# Mutational analysis of an antibody Fv modelled against the sulfurtransferase TusA

Target, TusA from Hyphomicrobiales: MTDAPPVLDLSGLKCPLPVLRTRKALRGLEPGAQLTVLCTDPVSVIDIPHLVTQEGDRLVSQGRDEGVFRFTIEKGGA

Starting Fv: VH: QVQLQQSGPGLVKPSQTLSLTCGISGDSVTNDLVTWNWLRQSPSRGLEWLGRTYYFEKWYNDYAVSMKSRITINPDTSRNQFSLQLNSVTPEDTAVYYCARKLTLITEENPKDLIVWGRGTLVTVSS VL: QSVLTQPPSASGTPGQRVTISCSGSSSDIVLLLVNWYQQVPGKPPKLLIYYNSQRLSGVSDRFSGSKSGTSASLAISGLQSEDEADYYCEALLIGSTAWVFGGGTKLTVL

Every structure and every effect on binding described here is computed rather than measured. Residues are numbered sequentially along each chain. Antibody residues carry the prefix VH or VL, and unprefixed residues belong to TusA.

In the starting model, CDR-H3 runs alongside a target strand, with VH Thr104 and VH Ile106 forming backbone hydrogen bonds to Asp9 and Val7. VH Asp32, VH Phe56 and VH Tyr60 meet a helix bearing Leu17, Leu20, Arg21 and Lys24. VL covers the Ser11–Lys14 loop and a patch formed by Leu38, Thr40 and Glu66–Val68. Each step is compared with the baseline, the best design up to that point.

## The VL surface and neighbouring VH loops

When VH E109R, VL L32F and VL L33M are applied in step 1, the modelled interaction with TusA should weaken. VL Leu32 lies against Thr40, Gly67 and Val68, whereas the phenylalanine reaches only Gly67. VL Met33 preserves the Val68 contact, and VH Arg109 picks up Met1, but VL Thr97 loses Gly12. Thinner VL packing may be responsible, although the three mutations cannot be separated. The baseline stays.

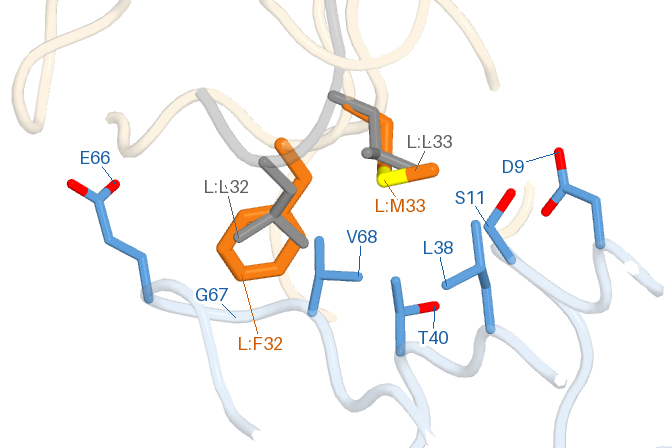
VL L32F and VL L33M near Thr40, Gly67 and Val68, with old side chains in gray, new ones in orange and target residues in blue. These views use one predicted model apiece and draw its polar contacts as dashes; some don't hold up in repeat predictions, and the text doesn't count them.

Step 2 combines VH V29I, VH K112N and VL I29V, and the computed result is essentially unaltered binding. None of these positions touches the target consistently before or after mutation, which probably explains the tolerance. VH Glu108 loses its contact with Thr2 at no evident cost. The mutations are not retained.

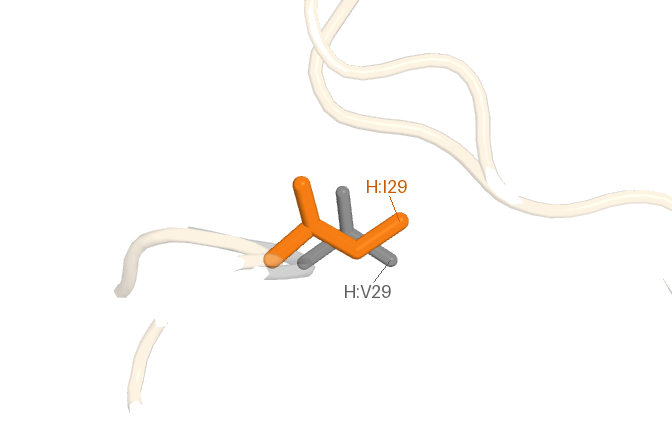
VH V29I, with no target residue close enough to be drawn.

With VH L105S, VH I106L and VL L33W in step 3, predicted engagement falls sharply, and the variant is dropped. It cannot be placed reliably on the target, so its contacts are unknown. In the baseline, VH Leu105 rests on Leu8, VH Ile106 pairs with Val7, and VL Leu33 touches Val68. Serine removes hydrophobic surface, leucine favors an extended backbone less than isoleucine does, and tryptophan adds considerable bulk. Any of these could contribute.

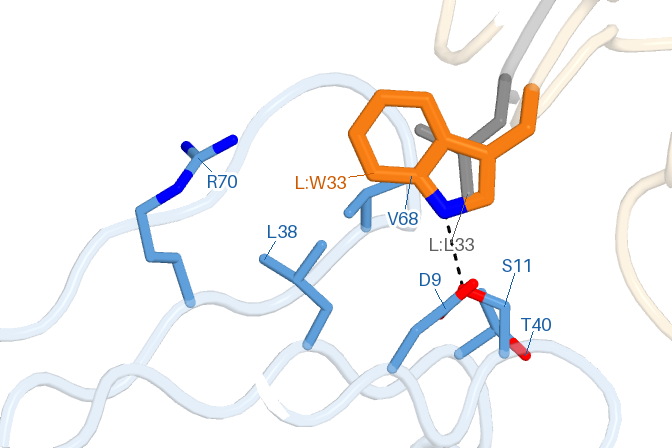
VL L33W with Asp9, Ser11, Leu38 and Val68.

The VL Y51F variant of step 4 is predicted to bind more avidly than the baseline and replaces it. The tyrosine lies against Asp9 and Leu38 and hydrogen-bonds to Asp9. Phenylalanine gives up that bond, keeps the packing and also reaches Val7, while VH Glu108 leaves Thr2. As this mutation is made alone, the gain belongs to it. The ring's fit against a partly hydrophobic surface appears to matter more than the hydroxyl.

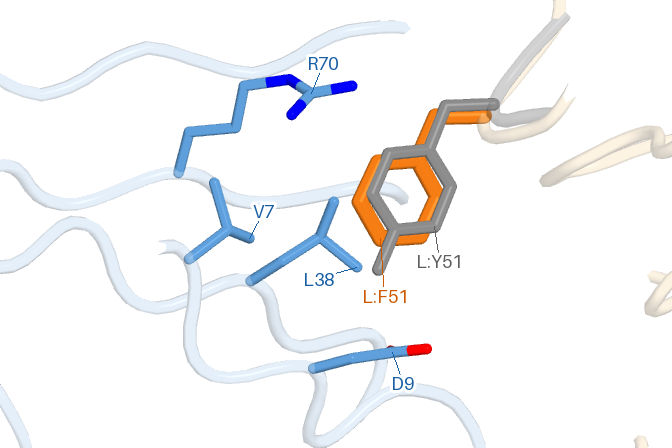
VL Y51F with Val7, Asp9, Leu38 and Arg70.

## The helix face and the surface around Asp9

When step 5 introduces VH F56D, VL L33D and VL T97N, predicted binding weakens greatly. VH Phe56 spreads across Leu20, Arg21 and Lys24. The aspartate forms salt bridges with both basic residues and touches Leu17, but loses Leu20, while VH Tyr55 gains a backbone hydrogen bond to Arg21. VL Asp33 trades Val68 packing for a hydrogen bond to Ser11 and sits close to the like charge of Asp9. VL Asn97 keeps the threonine's contacts with Gly12 and Lys14. The new polar bonds seemingly fail to offset repulsion and lost hydrophobic burial, and the baseline stands.

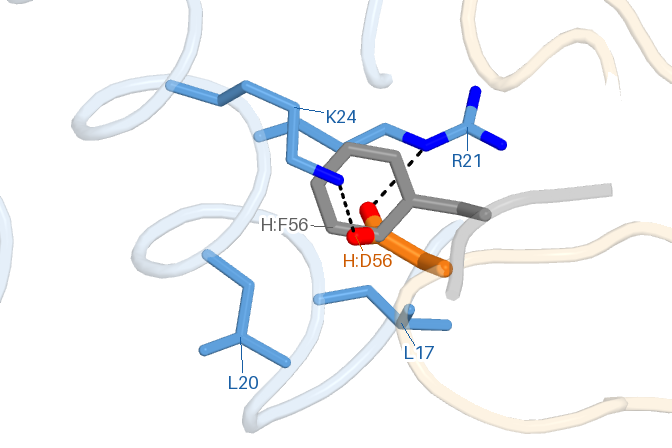
VH F56D with Leu17, Leu20, Arg21 and Lys24.

For VH I106D with VL F51H in step 6, the computed binding is far weaker, and neither is kept. No dependable complex emerges. The mutations replace the isoleucine paired with Val7 and the ring covering Val7, Asp9 and Leu38. Both put polar groups near the same strand, and aspartate is a poor strand former, so either may disturb the pairing.

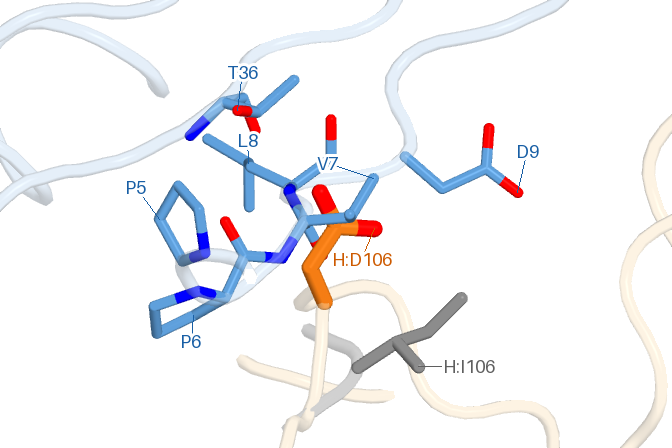
VH I106D, with the variant laid onto the earlier design's pose, beside Pro6, Val7, Leu8 and Asp9.

Step 7 pairs VL L33V with the reversion VL F51Y, and modelled engagement fades markedly. The shorter VL Val33 only grazes Ser11 and Val68. VL Tyr51 contacts Leu38 and Val68, losing Val7 and Asp9 and failing to recover its original hydrogen bond. One reading is that VL Leu33 both covers Val68 and positions the nearby ring, although the reversion probably carries part of the loss. The baseline is unchanged.

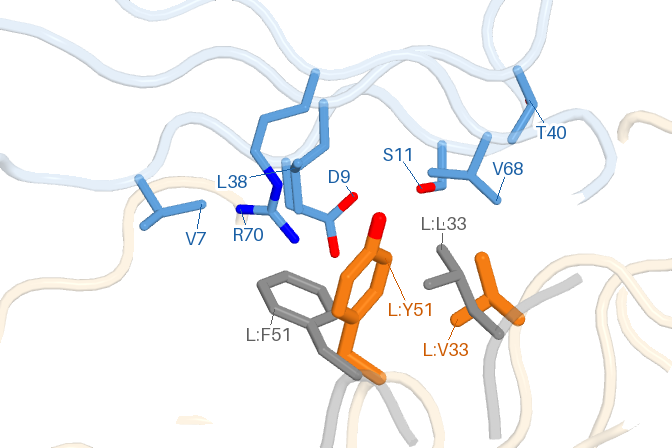
VL F51Y and VL L33V with Val7, Asp9, Leu38 and Val68.

The step 8 variant, VH E108D with VL L32F, is expected to bind much less avidly than the baseline and is discarded. VH Glu108 sits near the like-charged Asp3, whereas the shorter aspartate has no stable contact. VL Phe32 adds Glu66 and Val68 to the leucine's Thr40 and Gly67. Both changes look harmless or helpful, so the contacts do not explain the result. VL L32F has now appeared in two weaker variants, though never alone.

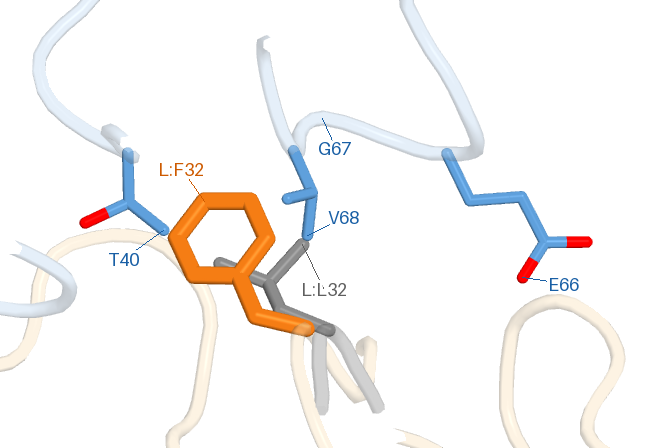
VL L32F with Thr40, Glu66, Gly67 and Val68.

## VH side chains on the helix and strand

When VH D32E and VH F56A are applied in step 9, the modelled interaction should weaken, so the baseline remains. VH Glu32 retains the aspartate's backbone hydrogen bond to Arg21 and salt bridge with Lys24, and also packs against Lys24. VH Ala56 touches only Arg21, uncovering Leu20 and Lys24. Loss of the ring is the more apparent cause, since a broad nonpolar face suits leucine and the aliphatic stems of basic residues.

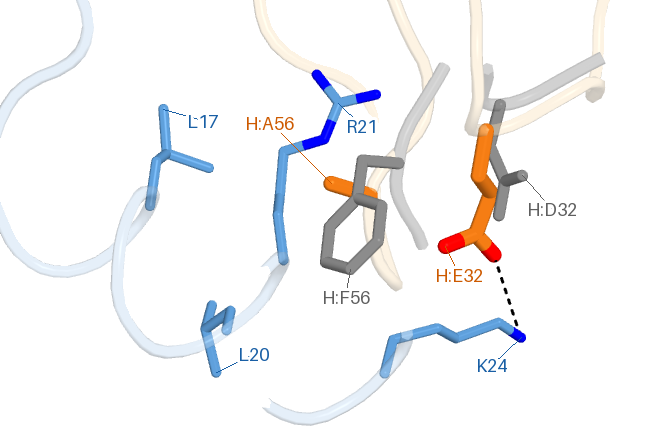
VH F56A and VH D32E with Leu17, Leu20, Arg21 and Lys24.

Step 10 makes VH L105Y and VL G95E, and computed binding is probably weaker, though this is uncertain. VH Tyr105 extends the leucine's Leu8 contact to Pro6 and Leu35. VL Gly95 brushes Lys14, but the glutamate forms no lasting contact despite its complementary charge. The wider packing brings no evident benefit in this combination, and neither mutation is carried forward.

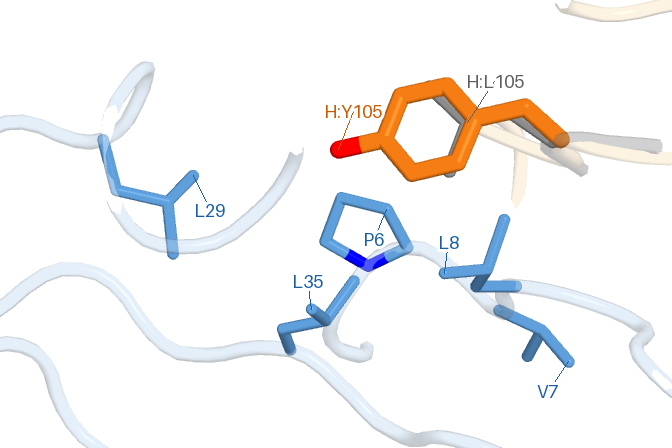
VH L105Y with Pro6, Leu8 and Leu35.

With VH D32Q alone in step 11, predicted engagement declines, and the aspartate is kept. The backbone hydrogen bond to Arg21 survives, but the salt bridge with Lys24 becomes a hydrogen bond from a neutral amide. This suggests that the negative charge itself is valuable against the basic helix face.

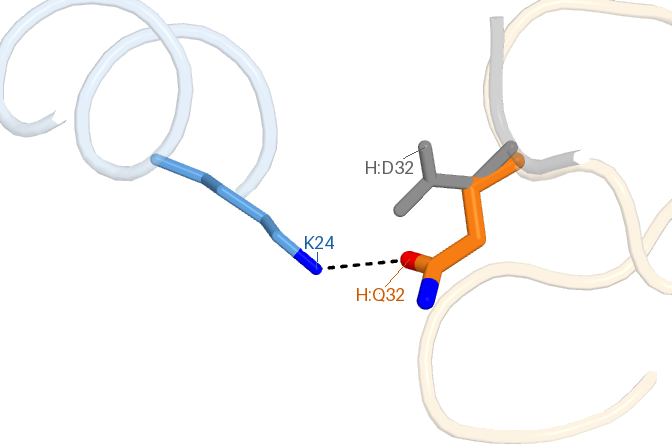
VH D32Q with Lys24.

## CDR-H3, CDR-L3 and the nearby VL ring

The step 12 variant, carrying VH P111R, VL F51Y and VL I94E, is predicted to bind more avidly than the baseline and succeeds it. VL Tyr51 regains the hydrogen bond to Asp9 and lies against Asp9 and Leu38, giving up Val7. Neither VH position 111 nor VL position 94 holds a target contact before or after. Because phenylalanine outperforms tyrosine in step 4, the gain plausibly comes from one or both of the other mutations, perhaps through loop shape or overall electrostatics. The contacts alone do not account for it.

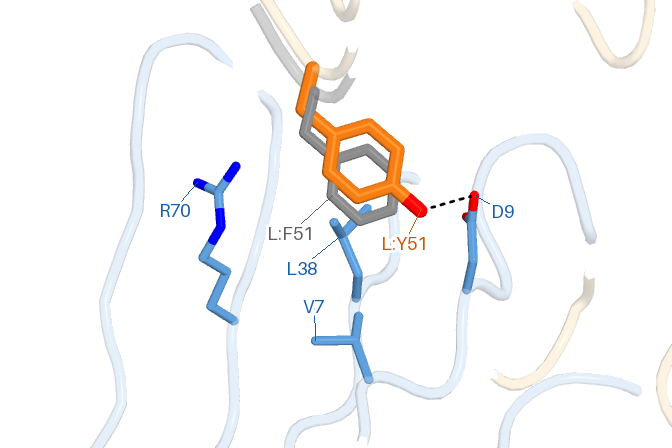
VL F51Y with Val7, Asp9, Leu38 and Arg70.

When step 13 applies VH T104S, VH I106P and VL G95A, predicted binding weakens severely, and the variant is set aside. Its placement on TusA is unresolved. The two VH positions supply the backbone bonds to Asp9 and Val7, while VL Gly95 merely skims Lys14. Proline lacks an amide hydrogen and constrains the backbone, making it a likely, though unproven, disruptor of strand pairing.

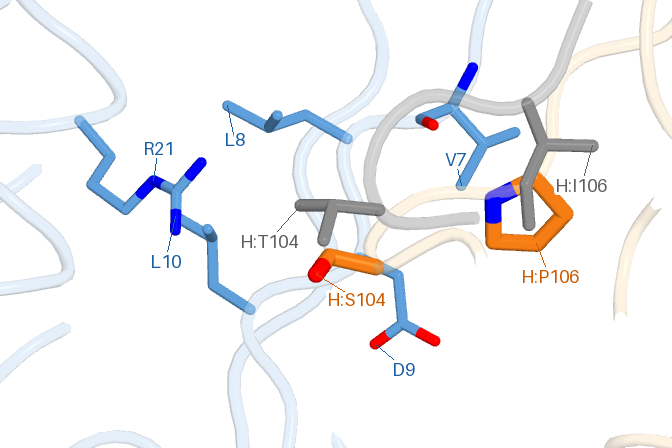
VH T104S and VH I106P, with the variant laid onto the earlier design's pose, beside Val7, Leu8 and Asp9.

For VH I106Y, VL L92P and VL G95N in step 14, the computed binding is much weaker, and the baseline holds. VH Tyr106 keeps the backbone bond to Val7 and adds packing there, VH Leu105 gains Pro6, and VL Asn95 makes a backbone hydrogen bond to Lys14. However, VL Pro92 abandons the leucine's contacts with Ser11, Gly12 and Thr40. VL Leu32 also loses Thr40, and VL Thr97 loses Lys14. With strand pairing intact, the damage appears to lie mainly on the VL side.

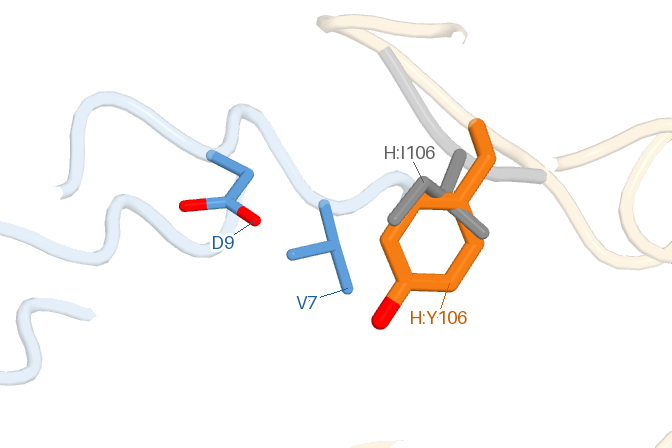
VH I106Y with Val7 and Asp9.

With VL L92F and VL W99T in step 15, modelled engagement intensifies, and the variant becomes the baseline. VL Phe92 covers Ser11 and Gly12 but no longer reaches Thr40. VL Trp99 has only a glancing contact with Ser11, and the threonine has no persistent one. VL Val30 gains Glu66, while VL Leu32 shifts from Thr40 to Val68. The smaller residue may make room for a flat ring against the glycine-containing loop, but neither mutation is tested separately.

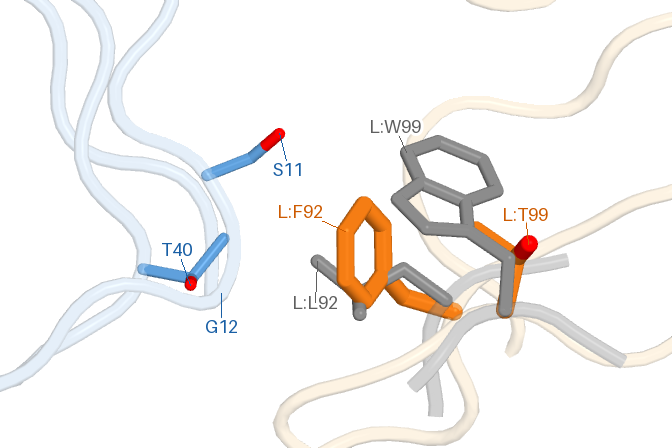
VL L92F and VL W99T with Ser11, Gly12 and Thr40.

## What the predictions favor at this site

The best design comes from step 15 and differs from the start by VH P111R, VL L92F, VL I94E and VL W99T. It is predicted to bind far better than the starting Fv, through a confidently modelled interface.

Its sequence: VH: QVQLQQSGPGLVKPSQTLSLTCGISGDSVTNDLVTWNWLRQSPSRGLEWLGRTYYFEKWYNDYAVSMKSRITINPDTSRNQFSLQLNSVTPEDTAVYYCARKLTLITEENRKDLIVWGRGTLVTVSS VL: QSVLTQPPSASGTPGQRVTISCSGSSSDIVLLLVNWYQQVPGKPPKLLIYYNSQRLSGVSDRFSGSKSGTSASLAISGLQSEDEADYYCEAFLEGSTATVFGGGTKLTVL

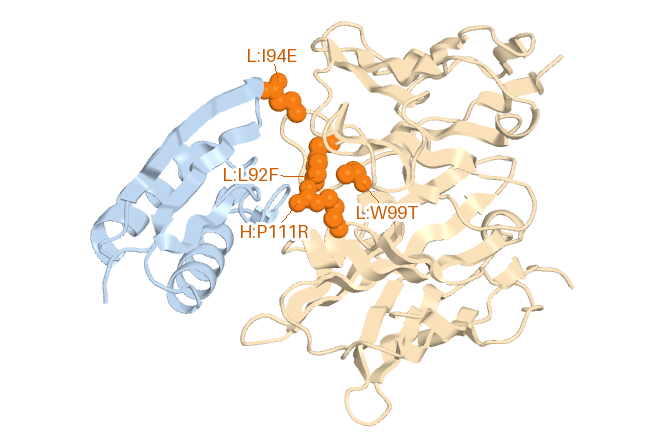
The whole final complex, with TusA in pale blue, the Fv in pale orange and side chains that differ from the start as orange spheres.

The predictions favor a CDR-H3 that pairs with the Val7–Asp9 strand through VH Thr104 and VH Ile106, with hydrophobic VH Leu105 on Leu8. On the helix, they favor a negative charge at VH 32 opposite Lys24 and an aromatic ring at VH 56 across Leu20, Arg21 and Lys24. VH Tyr60 on Leu17 and the salt bridge from VL Lys67 to Glu66 are present in both the starting and best designs but remain untested.

In VL, the favored arrangement keeps leucines at 32 and 33 over Gly67 and Val68, with phenylalanine or tyrosine at 51 over Asp9 and Leu38. A large hydrophobic residue at VL 92 covers Ser11 and Gly12, the best pairing seen being VL Phe92 with VL Thr99. VH Arg111 and VL Glu94 are favored as a pair without contacting the target.

The changes to avoid, mostly inferred from combined mutations, are proline or aspartate in the paired CDR-H3 segment, proline at VL 92, an acidic residue beside Asp9, and shorter side chains at VH 56 or VL 33. Neutralizing VH Asp32 lowers predicted binding on its own. Extra contacts are a poor guide when they come at the expense of this packing.